# Substitutions in a nanobody against a Bacteroidota GAF domain-containing protein

Target, a GAF domain-containing protein from Bacteroidota: MEGEEDMVANMANISAIIKEMFGFHWVGFYLVKGNELVLGPFQGPVACTRIKFGKGVCGSSWERKETIIVDDIDKFPGHIVCSPLSKSEIVVPIVADGEVIAVLDIDSENYGEFDGEDRGFLEEISRIIVKRE

Starting nanobody, numbered sequentially along the chain: QVQLQESGGGLVQAGGSLRLSCAASGRTFSTLASGWFRQAPGKEREFVAAVRSSGSKTYNADSVKGRFTISRDNAKNTVSLQMNSLKPEDTAVYYCAAGPQPARSPIGYNYWGQGTQVTVSS

Co-folded model of the target and the binder:
Amino acid sequence: MEGEEDMVANMANISAIIKEMFGFHWVGFYLVKGNELVLGPFQGPVACTRIKFGKGVCGSSWERKETIIVDDIDKFPGHIVCSPLSKSEIVVPIVADGEVIAVLDIDSENYGEFDGEDRGFLEEISRIIVKRE
Amino acid sequence: QVQLQESGGGLVQAGGSLRLSCAASGRTFSTLASGWFRQAPGKEREFVAAVRSSGSKTYNADSVKGRFTISRDNAKNTVSLQMNSLKPEDTAVYYCAAGPQPARSPIGYNYWGQGTQVTVSS
Repeated sequence: MEGEEDMVANMANISAIIKEMFGFHWVGFYLVKGNELVLGPFQGPVACTRIKFGKGVCGSSWERKETIIVDDIDKFPGHIVCSPLSKSEIVVPIVADGEVIAVLDIDSENYGEFDGEDRGFLEEISRIIVKRE
Repeated sequence: QVQLQESGGGLVQAGGSLRLSCAASGRTFSTLASGWFRQAPGKEREFVAAVRSSGSKTYNADSVKGRFTISRDNAKNTVSLQMNSLKPEDTAVYYCAAGPQPARSPIGYNYWGQGTQVTVSS
């Protein structure tokens, strides 16, 4: 990430690094474009291309401007199914100047994969992305 | 600065048990996650188990799930791997590692021991 100023390039490499380090089912970013989140750089199986504000875990993280941890995605109201193998999820908003510009979305095939230590680590990554832009 | 030294390796019959120990030096070990990796001749270093810095959560490779248990004692600056029901395919050099997160890939670890040989005879 050092020396690279382009946000999309950094997101692509961050997705690759996290995927390699932890082996999560899916790691990627959705970018805010108008009233939708549009699929950005990612690692893993084919995913939904667009998610509306407030919909699903990603849309809810965008709306609330906060990290959402879902231990069992079948219990999340309004969950959007993009992959049938996904069991748990964490979504971290990428906030610049008080506005969400993207979300970091990570899915696991295991229930309860993510907790507060994962949140802390991933929120630090989100701050690094913003500081370089 | 963290230095890691493994011990407890050796020769054991299939079905037997071994306990590996990893002694750490350095002030920051208690703030790091730790893990065990192994490498057989001609193979890449593979993940075995990892534990958070607090010890609150552990992770095991599918191939050793139910047979191996990682634990840590931050007061003694040690990480241990209890290996039960050993199989010939568990034969490898076992490495202790430490890093900021309990990664399943070697790329996530900054500090490595020199390794200890485990040989499981049939």

Every structure and effect described here comes from computational prediction, not from measurement.

## Arg52Phe and Ala103Leu

The first variant replaced Arg52 in the binder's CDR2 and Ala103 in its CDR3. The starting design had no reliable pose, so neither residue had known contacts. The pair was predicted to be detrimental and was dropped. The variant also lacked a settled pose, leaving the decline unexplained.

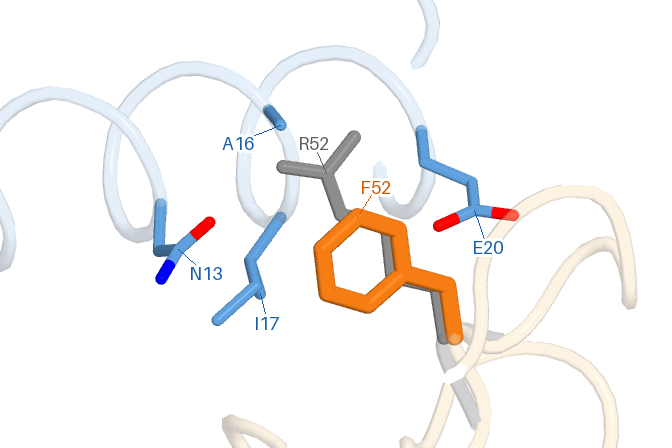
Arg52Phe near target Asn13, Ala16, Ile17 and Glu20, with the old binder laid onto the new pose (old side chain gray, new one orange, target blue). Only one of the repeated predictions is pictured each time, with dashes for its possible hydrogen bonds; only those that persist from model to model count as bonds in the text.

## Pro102Ala

Pro102, another CDR3 residue without assignable contacts, became alanine. With this substitution, the binder was predicted to rank above the starting sequence, and it became the working design. A credible pose emerged, in which Ala102 only grazed target Phe22. Removing the proline ring may have freed the loop to bring its other residues against the target.

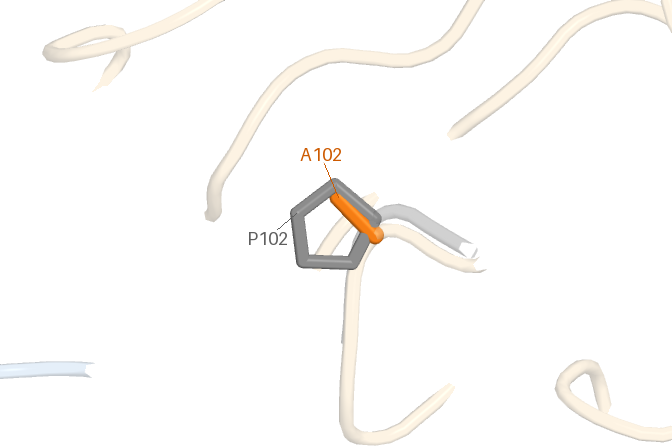
Pro102Ala, with no target residue near enough to be drawn.

## Ser54Trp and Ile107Gly

In the binder, Ser54 of CDR2 hydrogen-bonded to target Glu117, and Ile107 of CDR3 packed against target Glu20 and Met21. Of the two designs, the working design was by far the better predicted binder and was retained. The variant had no dependable pose. Losing the hydroxyl, the nonpolar packing or both could have been responsible.

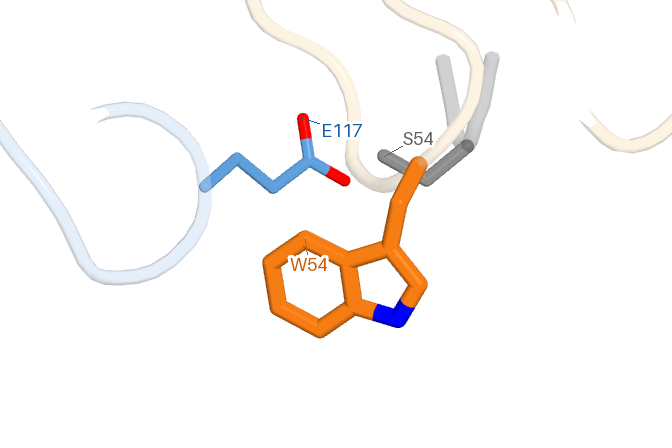
Ser54Trp beside target Glu117, with the variant laid onto the earlier design's pose.

## Gln101Trp and Ala103Tyr

Binder Gln101 lay against target Phe22 and Phe121, while binder Ala103 rested on target Met21. Making both aromatic was computed to be detrimental, and the variant was set aside. Its placement was uncertain. Aromatic rings often suit such nonpolar partners, but this pair may have needed more room than was available.

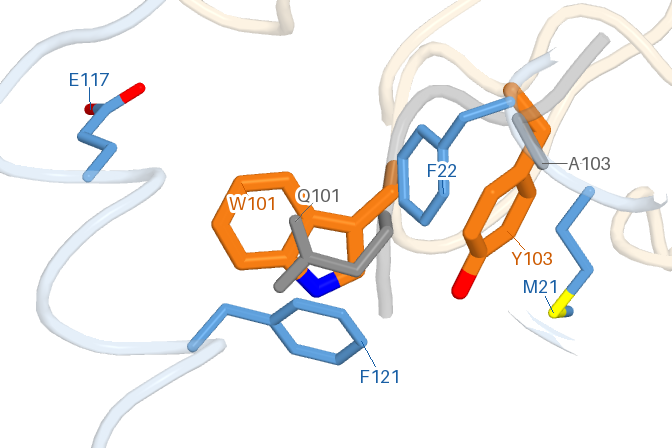
Gln101Trp and Ala103Tyr with target Met21, Phe22, Glu117 and Phe121.

## Ser53Gln, Ser56Gly and Tyr59Ile

These three CDR2 residues made only marginal contacts, the serines with target Glu117 and the tyrosine with target Glu113. With all three replaced, the binder was expected to rank below the working design, which stayed. No clear pose remained. The substitutions removed three hydroxyls near acidic groups, although their separate effects were unknown.

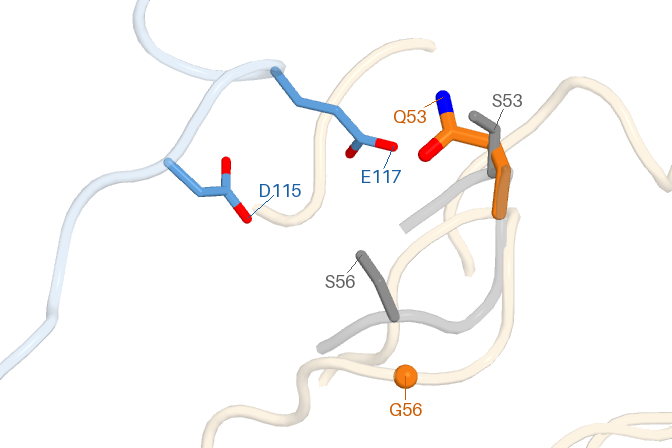
Ser53Gln and Ser56Gly with target Asp115 and Glu117.

## Pro100Arg, Gln101Met and Arg104Ile

In CDR3, Pro100 had no consistent partner and Gln101 packed against target Phe22 and Phe121. Binder Arg104 hydrogen-bonded to the backbone of target Met21 and Phe22, leaned on Phe22 and formed a salt bridge with target Glu113. The variant was by far the better predicted binder of the two and became the working design.

Arg100 now packed on target Phe121 and paired with target Glu124, an arrangement suited to a long aliphatic stem with a charged tip. Met101 lay against target Phe22, Asp118 and Phe121. Ile104 gave up the salt bridge but kept the packing on target Phe22 and the backbone-to-backbone bond with target Met21. Better nonpolar coverage and the new ion pair plausibly helped, but no single substitution could be credited.

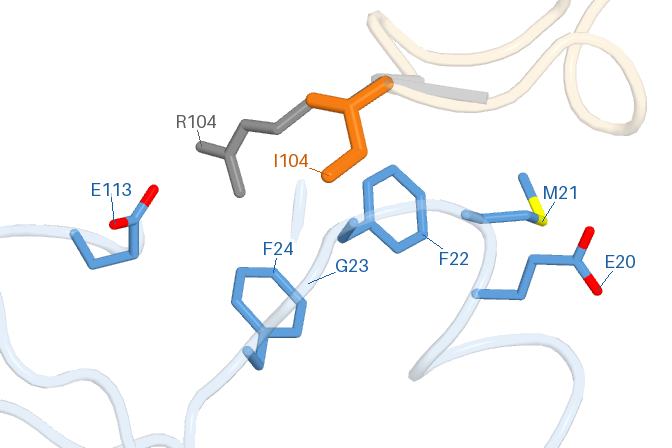
Arg104Ile with target Glu20, Met21, Phe22, Gly23, Phe24 and Glu113.

## Ser54His, Lys57Tyr and Gly108Lys

Binder Ser54 and Gly108 brushed target Glu117 and Met21, respectively. Lys57, in CDR2, hydrogen-bonded to the backbone of target Gly112 and Glu113 and formed a salt bridge with target Asp115. The combination was predicted to be strongly detrimental and was discarded. No reliable pose survived. Tyrosine could not supply lysine's charge to this acidic loop, which was one possible cause.

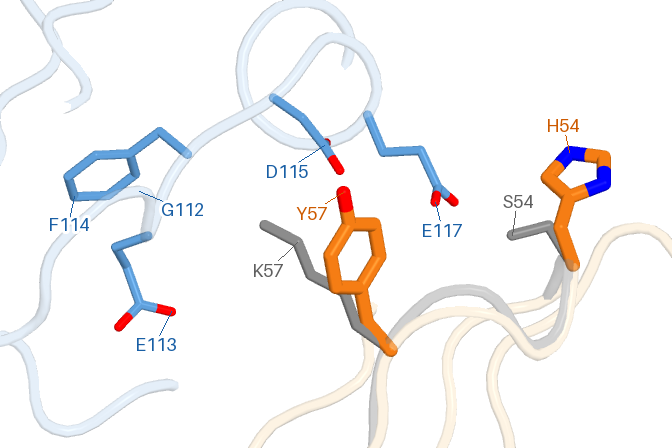
Lys57Tyr and Ser54His with target Gly112 to Asp115 and Glu117, the variant laid onto the earlier design's pose.

## Arg52Lys

Binder Arg52 formed salt bridges with target Asp115, Glu117 and Asp118. With lysine there, the binder was expected to rank alongside the working design, which was left unchanged. Lys52 kept the bridges to both aspartates and packed against target Asp115 and Glu117. Binder Tyr59 gained a hydrogen bond to target Glu113, while binder Ser105 lost one to target Glu20. Either positive side chain apparently suited this acidic cluster.

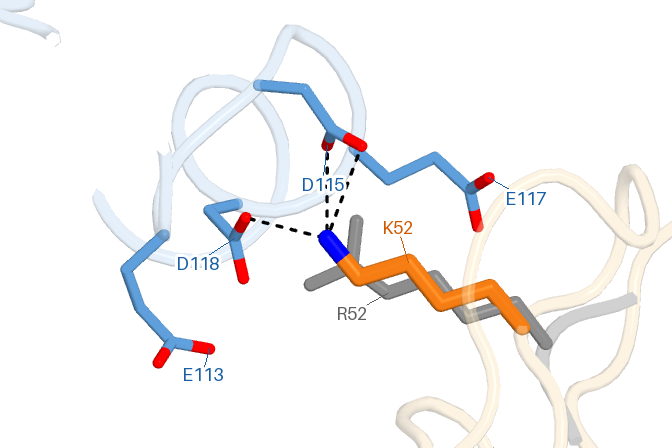
Arg52Lys with target Glu113, Asp115, Glu117 and Asp118.

## Lys57Tyr, Met101Trp and Ile104Ser

Binder Lys57 engaged the target's acidic loop, while Met101 and Ile104 both packed against target Phe22. The working design was much the better predicted binder and was kept. The variant could not be placed with confidence. Lost charge at position 57, added bulk at 101 and reduced nonpolar surface at 104 were all candidate causes.

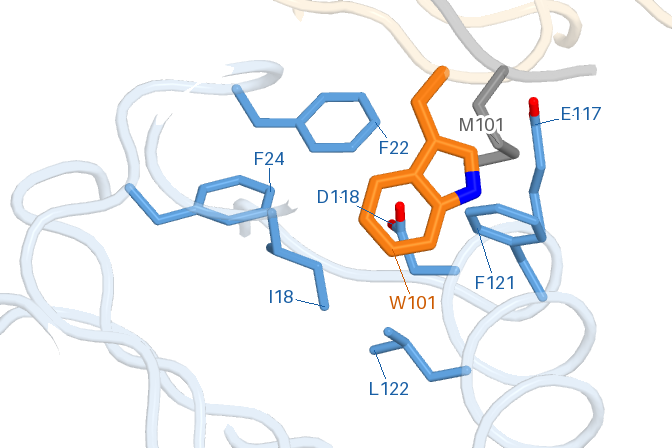
Met101Trp with target Ile18, Phe22, Phe24, Glu117, Asp118, Phe121 and Leu122.

## Ala102Arg

Binder Ala102 had only a glancing contact with target Phe22. Arginine in its place was computed to be detrimental and was not adopted. Arg102 formed salt bridges with target Glu113 and Asp118, and both it and binder Arg52 bonded to the Glu113 backbone. However, binder Lys57 lost its bond to that backbone, Arg52 its packing on target Glu117, and binder Ser105 its bond to target Glu20. The new arginine may have competed for partners that CDR2 already served.

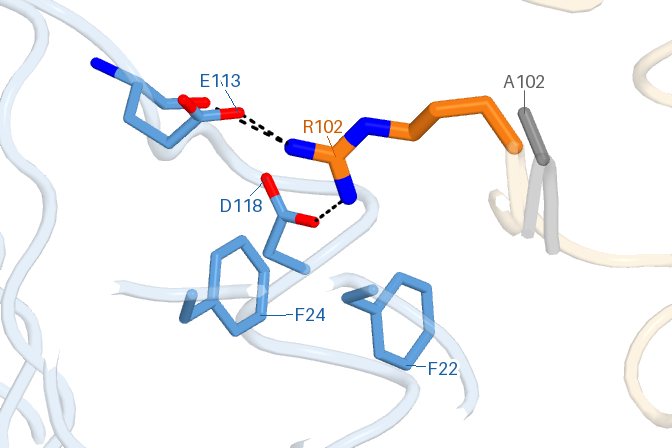
Ala102Arg with target Phe22, Phe24, Glu113 and Asp118.

## Arg52His, Lys57Leu and Ile104Leu

Binder Arg52 and Lys57 both paired with target Asp115, among other partners, and binder Ile104 contacted target Met21 and Phe22. With these substitutions, the binder was predicted to rank far below the working design, which stood. The pose became unreliable. Removing two positive charges from an acidic surface seemed the likeliest cause, though the leucine at 104 was not tested alone.

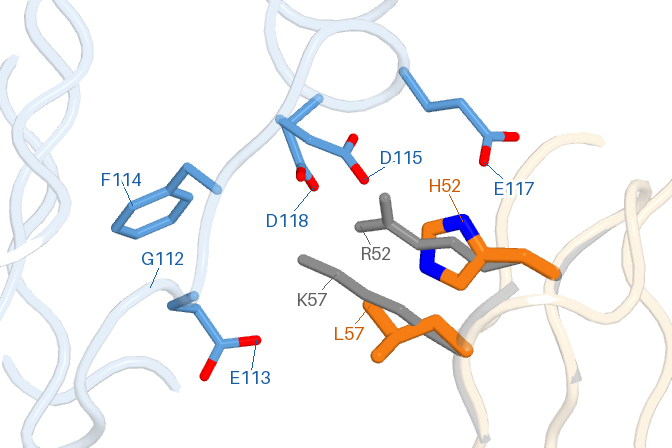
Arg52His and Lys57Leu with target Gly112 to Asp115, Glu117 and Asp118, the variant laid onto the earlier design's pose.

## Ala103Val

Binder Ala103, which packed on target Met21, became valine. Of the two, the working design was the better predicted binder by a wide margin and was retained. Val103 touched both target Met21 and Phe22, and binder Lys57 gained a salt bridge with target Glu113. These contacts did not explain the decline. Branching next to the backbone may have strained CDR3.

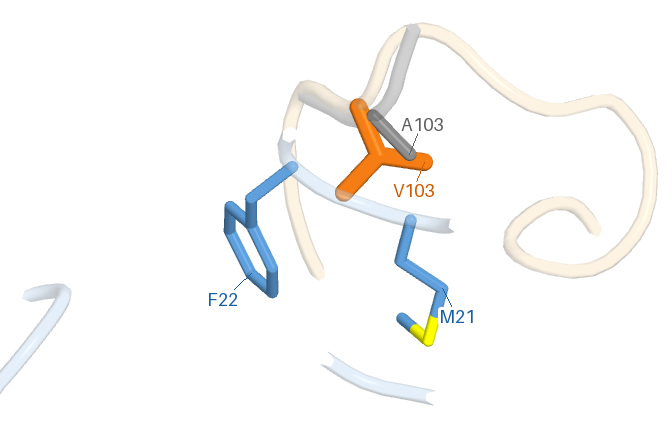
Ala103Val with target Met21 and Phe22.

## Lys57Ser, Arg100Glu and Met101Tyr

Binder Lys57 paired with target Asp115, Arg100 paired with target Glu124, and Met101 lay against target Phe22, Asp118 and Phe121. The set was predicted to be strongly detrimental and was dropped. No trustworthy pose was found. Glu100 would have faced a like charge, and Ser57 could form no salt bridge, so electrostatics probably contributed.

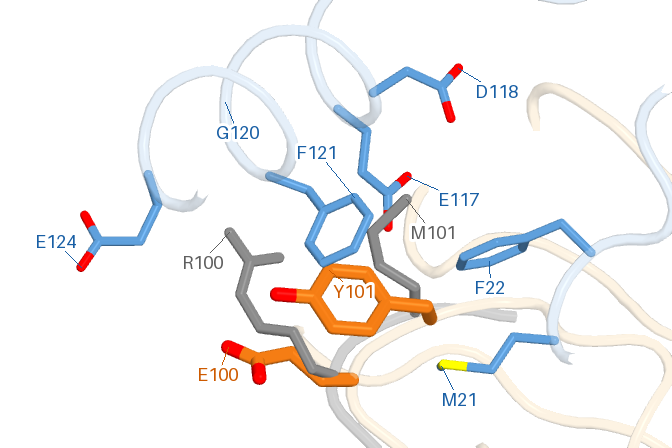
Met101Tyr and Arg100Glu with target Met21, Phe22, Glu117, Asp118, Gly120, Phe121 and Glu124.

## Ala33Gly and Arg52Lys

Ala33, in CDR1, had no persistent target contact, while binder Arg52 bridged target Asp115, Glu117 and Asp118. With both substitutions, the binder was predicted to rank above the working design and took its place. Lys52 again paired with the two aspartates, and binder Tyr59 again bonded to target Glu113. Because Arg52Lys alone had been neutral, the gain pointed to Gly33, by itself or together with the lysine. Gly33 made no steady contact, so its effect was presumably indirect, perhaps giving neighboring loops room.

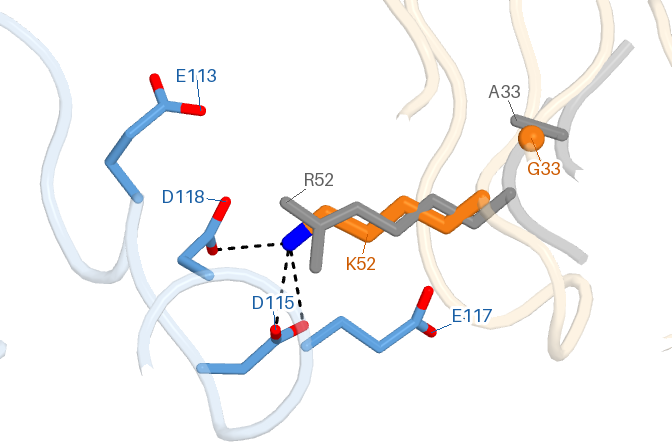
Arg52Lys and Ala33Gly with target Glu113, Asp115, Glu117 and Asp118.

## Lys52Arg, Arg100Pro and Ile104Arg

Three binder positions reverted to their starting residues. Lys52 had paired with target Asp115 and Asp118, Arg100 had engaged target Phe121 and Glu124, and Ile104 had packed on target Phe22. The working design was much the better predicted binder and remained in place.

Arg52 kept both salt bridges, although binder Tyr59 lost its bond to target Glu113. Pro100 touched target Phe121 but could not pair with Glu124. Arg104 regained its polar contacts with target Glu113 and the Phe22 backbone but no longer packed on Phe22. Since either basic residue had served at 52, the CDR3 reversions were the likelier cause. Met101 was evidently not enough without them being absent.

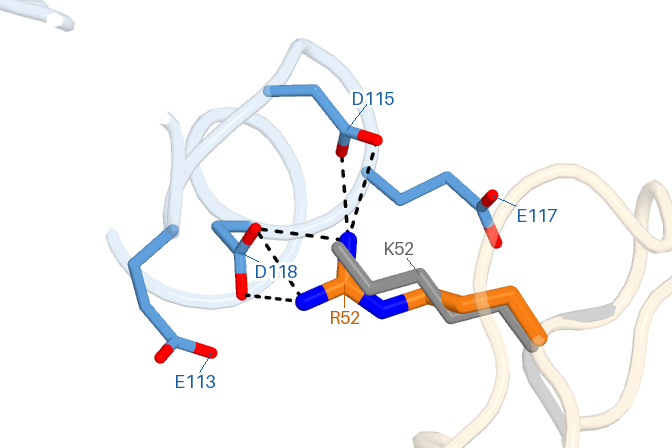
Lys52Arg with target Glu113, Asp115, Glu117 and Asp118.

## Ala103Tyr

Binder Ala103, still resting on target Met21, was now changed to tyrosine alone. The predicted effect was negligible, and alanine was kept. Tyr103 packed on target Met21 and Phe22, as valine had. Although the backgrounds differed, this suggested that size alone did not explain valine's penalty and that extra contact here offered little.

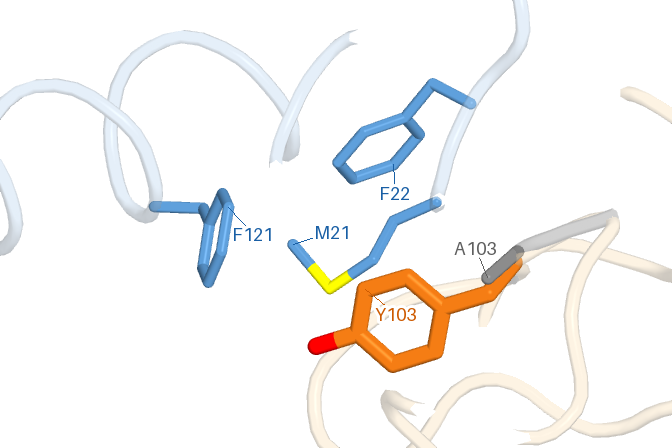
Ala103Tyr with target Met21, Phe22 and Phe121.

## Lys52Ser and Ser53His

Binder Lys52 bridged target Asp115 and Asp118, and Ser53 hydrogen-bonded to target Glu117 through both backbone and side chain. With this pair, the binder was expected to rank below the working design, which was retained. Ser52 merely skimmed target Glu117, while His53 bonded to it and packed against it. Binder Lys57 gained a salt bridge with target Asp118 but lost its bond to the target Gly112 backbone. That shift probably failed to make up for the missing charge at 52.

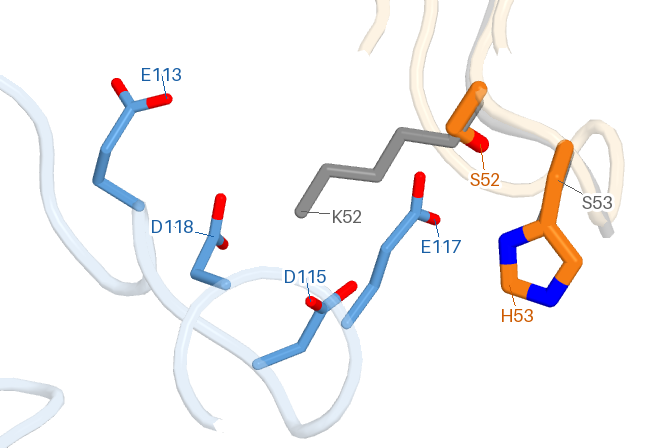
Lys52Ser and Ser53His with target Glu113, Asp115, Glu117 and Asp118.

## Ser56Leu

Binder Ser56 lay at the edge of target Asp115 and Glu117. Neither the variant nor the working design was clearly the better predicted binder, so serine stayed. Leu56 made no lasting target contact, consistent with a peripheral position that contributed little.

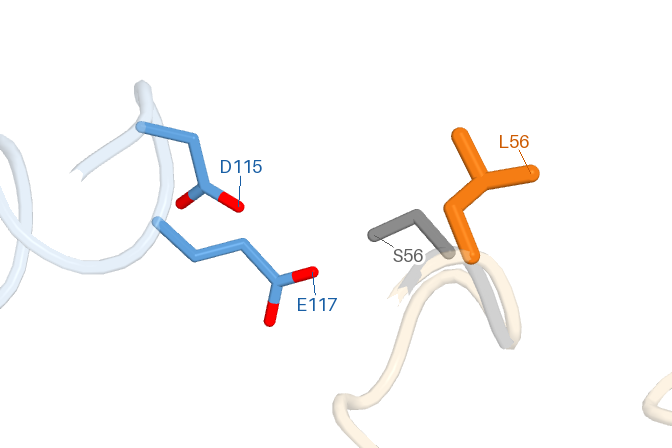
Ser56Leu with target Asp115 and Glu117.

## What the target wants from a binder

The best design carried Ala33Gly, Arg52Lys, Pro100Arg, Gln101Met, Pro102Ala and Arg104Ile. It was predicted to bind far better than the starting nanobody, with moderate confidence in the modelled interface.

Its sequence: QVQLQESGGGLVQAGGSLRLSCAASGRTFSTLGSGWFRQAPGKEREFVAAVKSSGSKTYNADSVKGRFTISRDNAKNTVSLQMNSLKPEDTAVYYCAAGRMAAISPIGYNYWGQGTQVTVSS

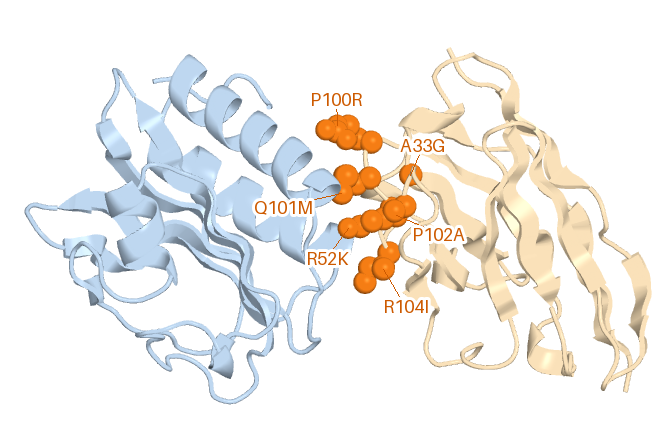
The whole final complex, with the target pale blue, the binder pale orange and the side chains that differ from the start as orange spheres.

The predictions favored positive and hydrogen-bonding side chains in CDR2, facing the target's acidic stretch from Glu113 to Asp118. Binder Lys52 paired with target Asp115 and Asp118, and arginine had served comparably. Binder Lys57 bonded to the backbone of target Gly112 and Glu113 and, in this design, formed its salt bridge with Glu113. The small polar Ser53 and Ser54 bonded to target Glu117, and Tyr59 to target Glu113.

In CDR3, the predictions favored mostly aliphatic side chains against the target's helical residues Met21, Phe22 and Phe121. Binder Met101 spanned both phenylalanines, Ile104 packed on Phe22 while its backbone bonded to Met21, and Ala103 and Ile107 rested on Met21. At the margins, binder Arg100 reached target Glu124 and Ser105 bonded to target Glu20. Alanine was preferred at binder position 102, and glycine at 33 alongside Lys52.

The predictions argued against proline or arginine at 102 and valine at 103. Variants that removed the positive charge at 52, 57 or 100, or placed an aromatic ring at 101, also fared worse, though always with other substitutions present. Additional contacts did not in themselves improve predicted binding, particularly when existing ones were displaced.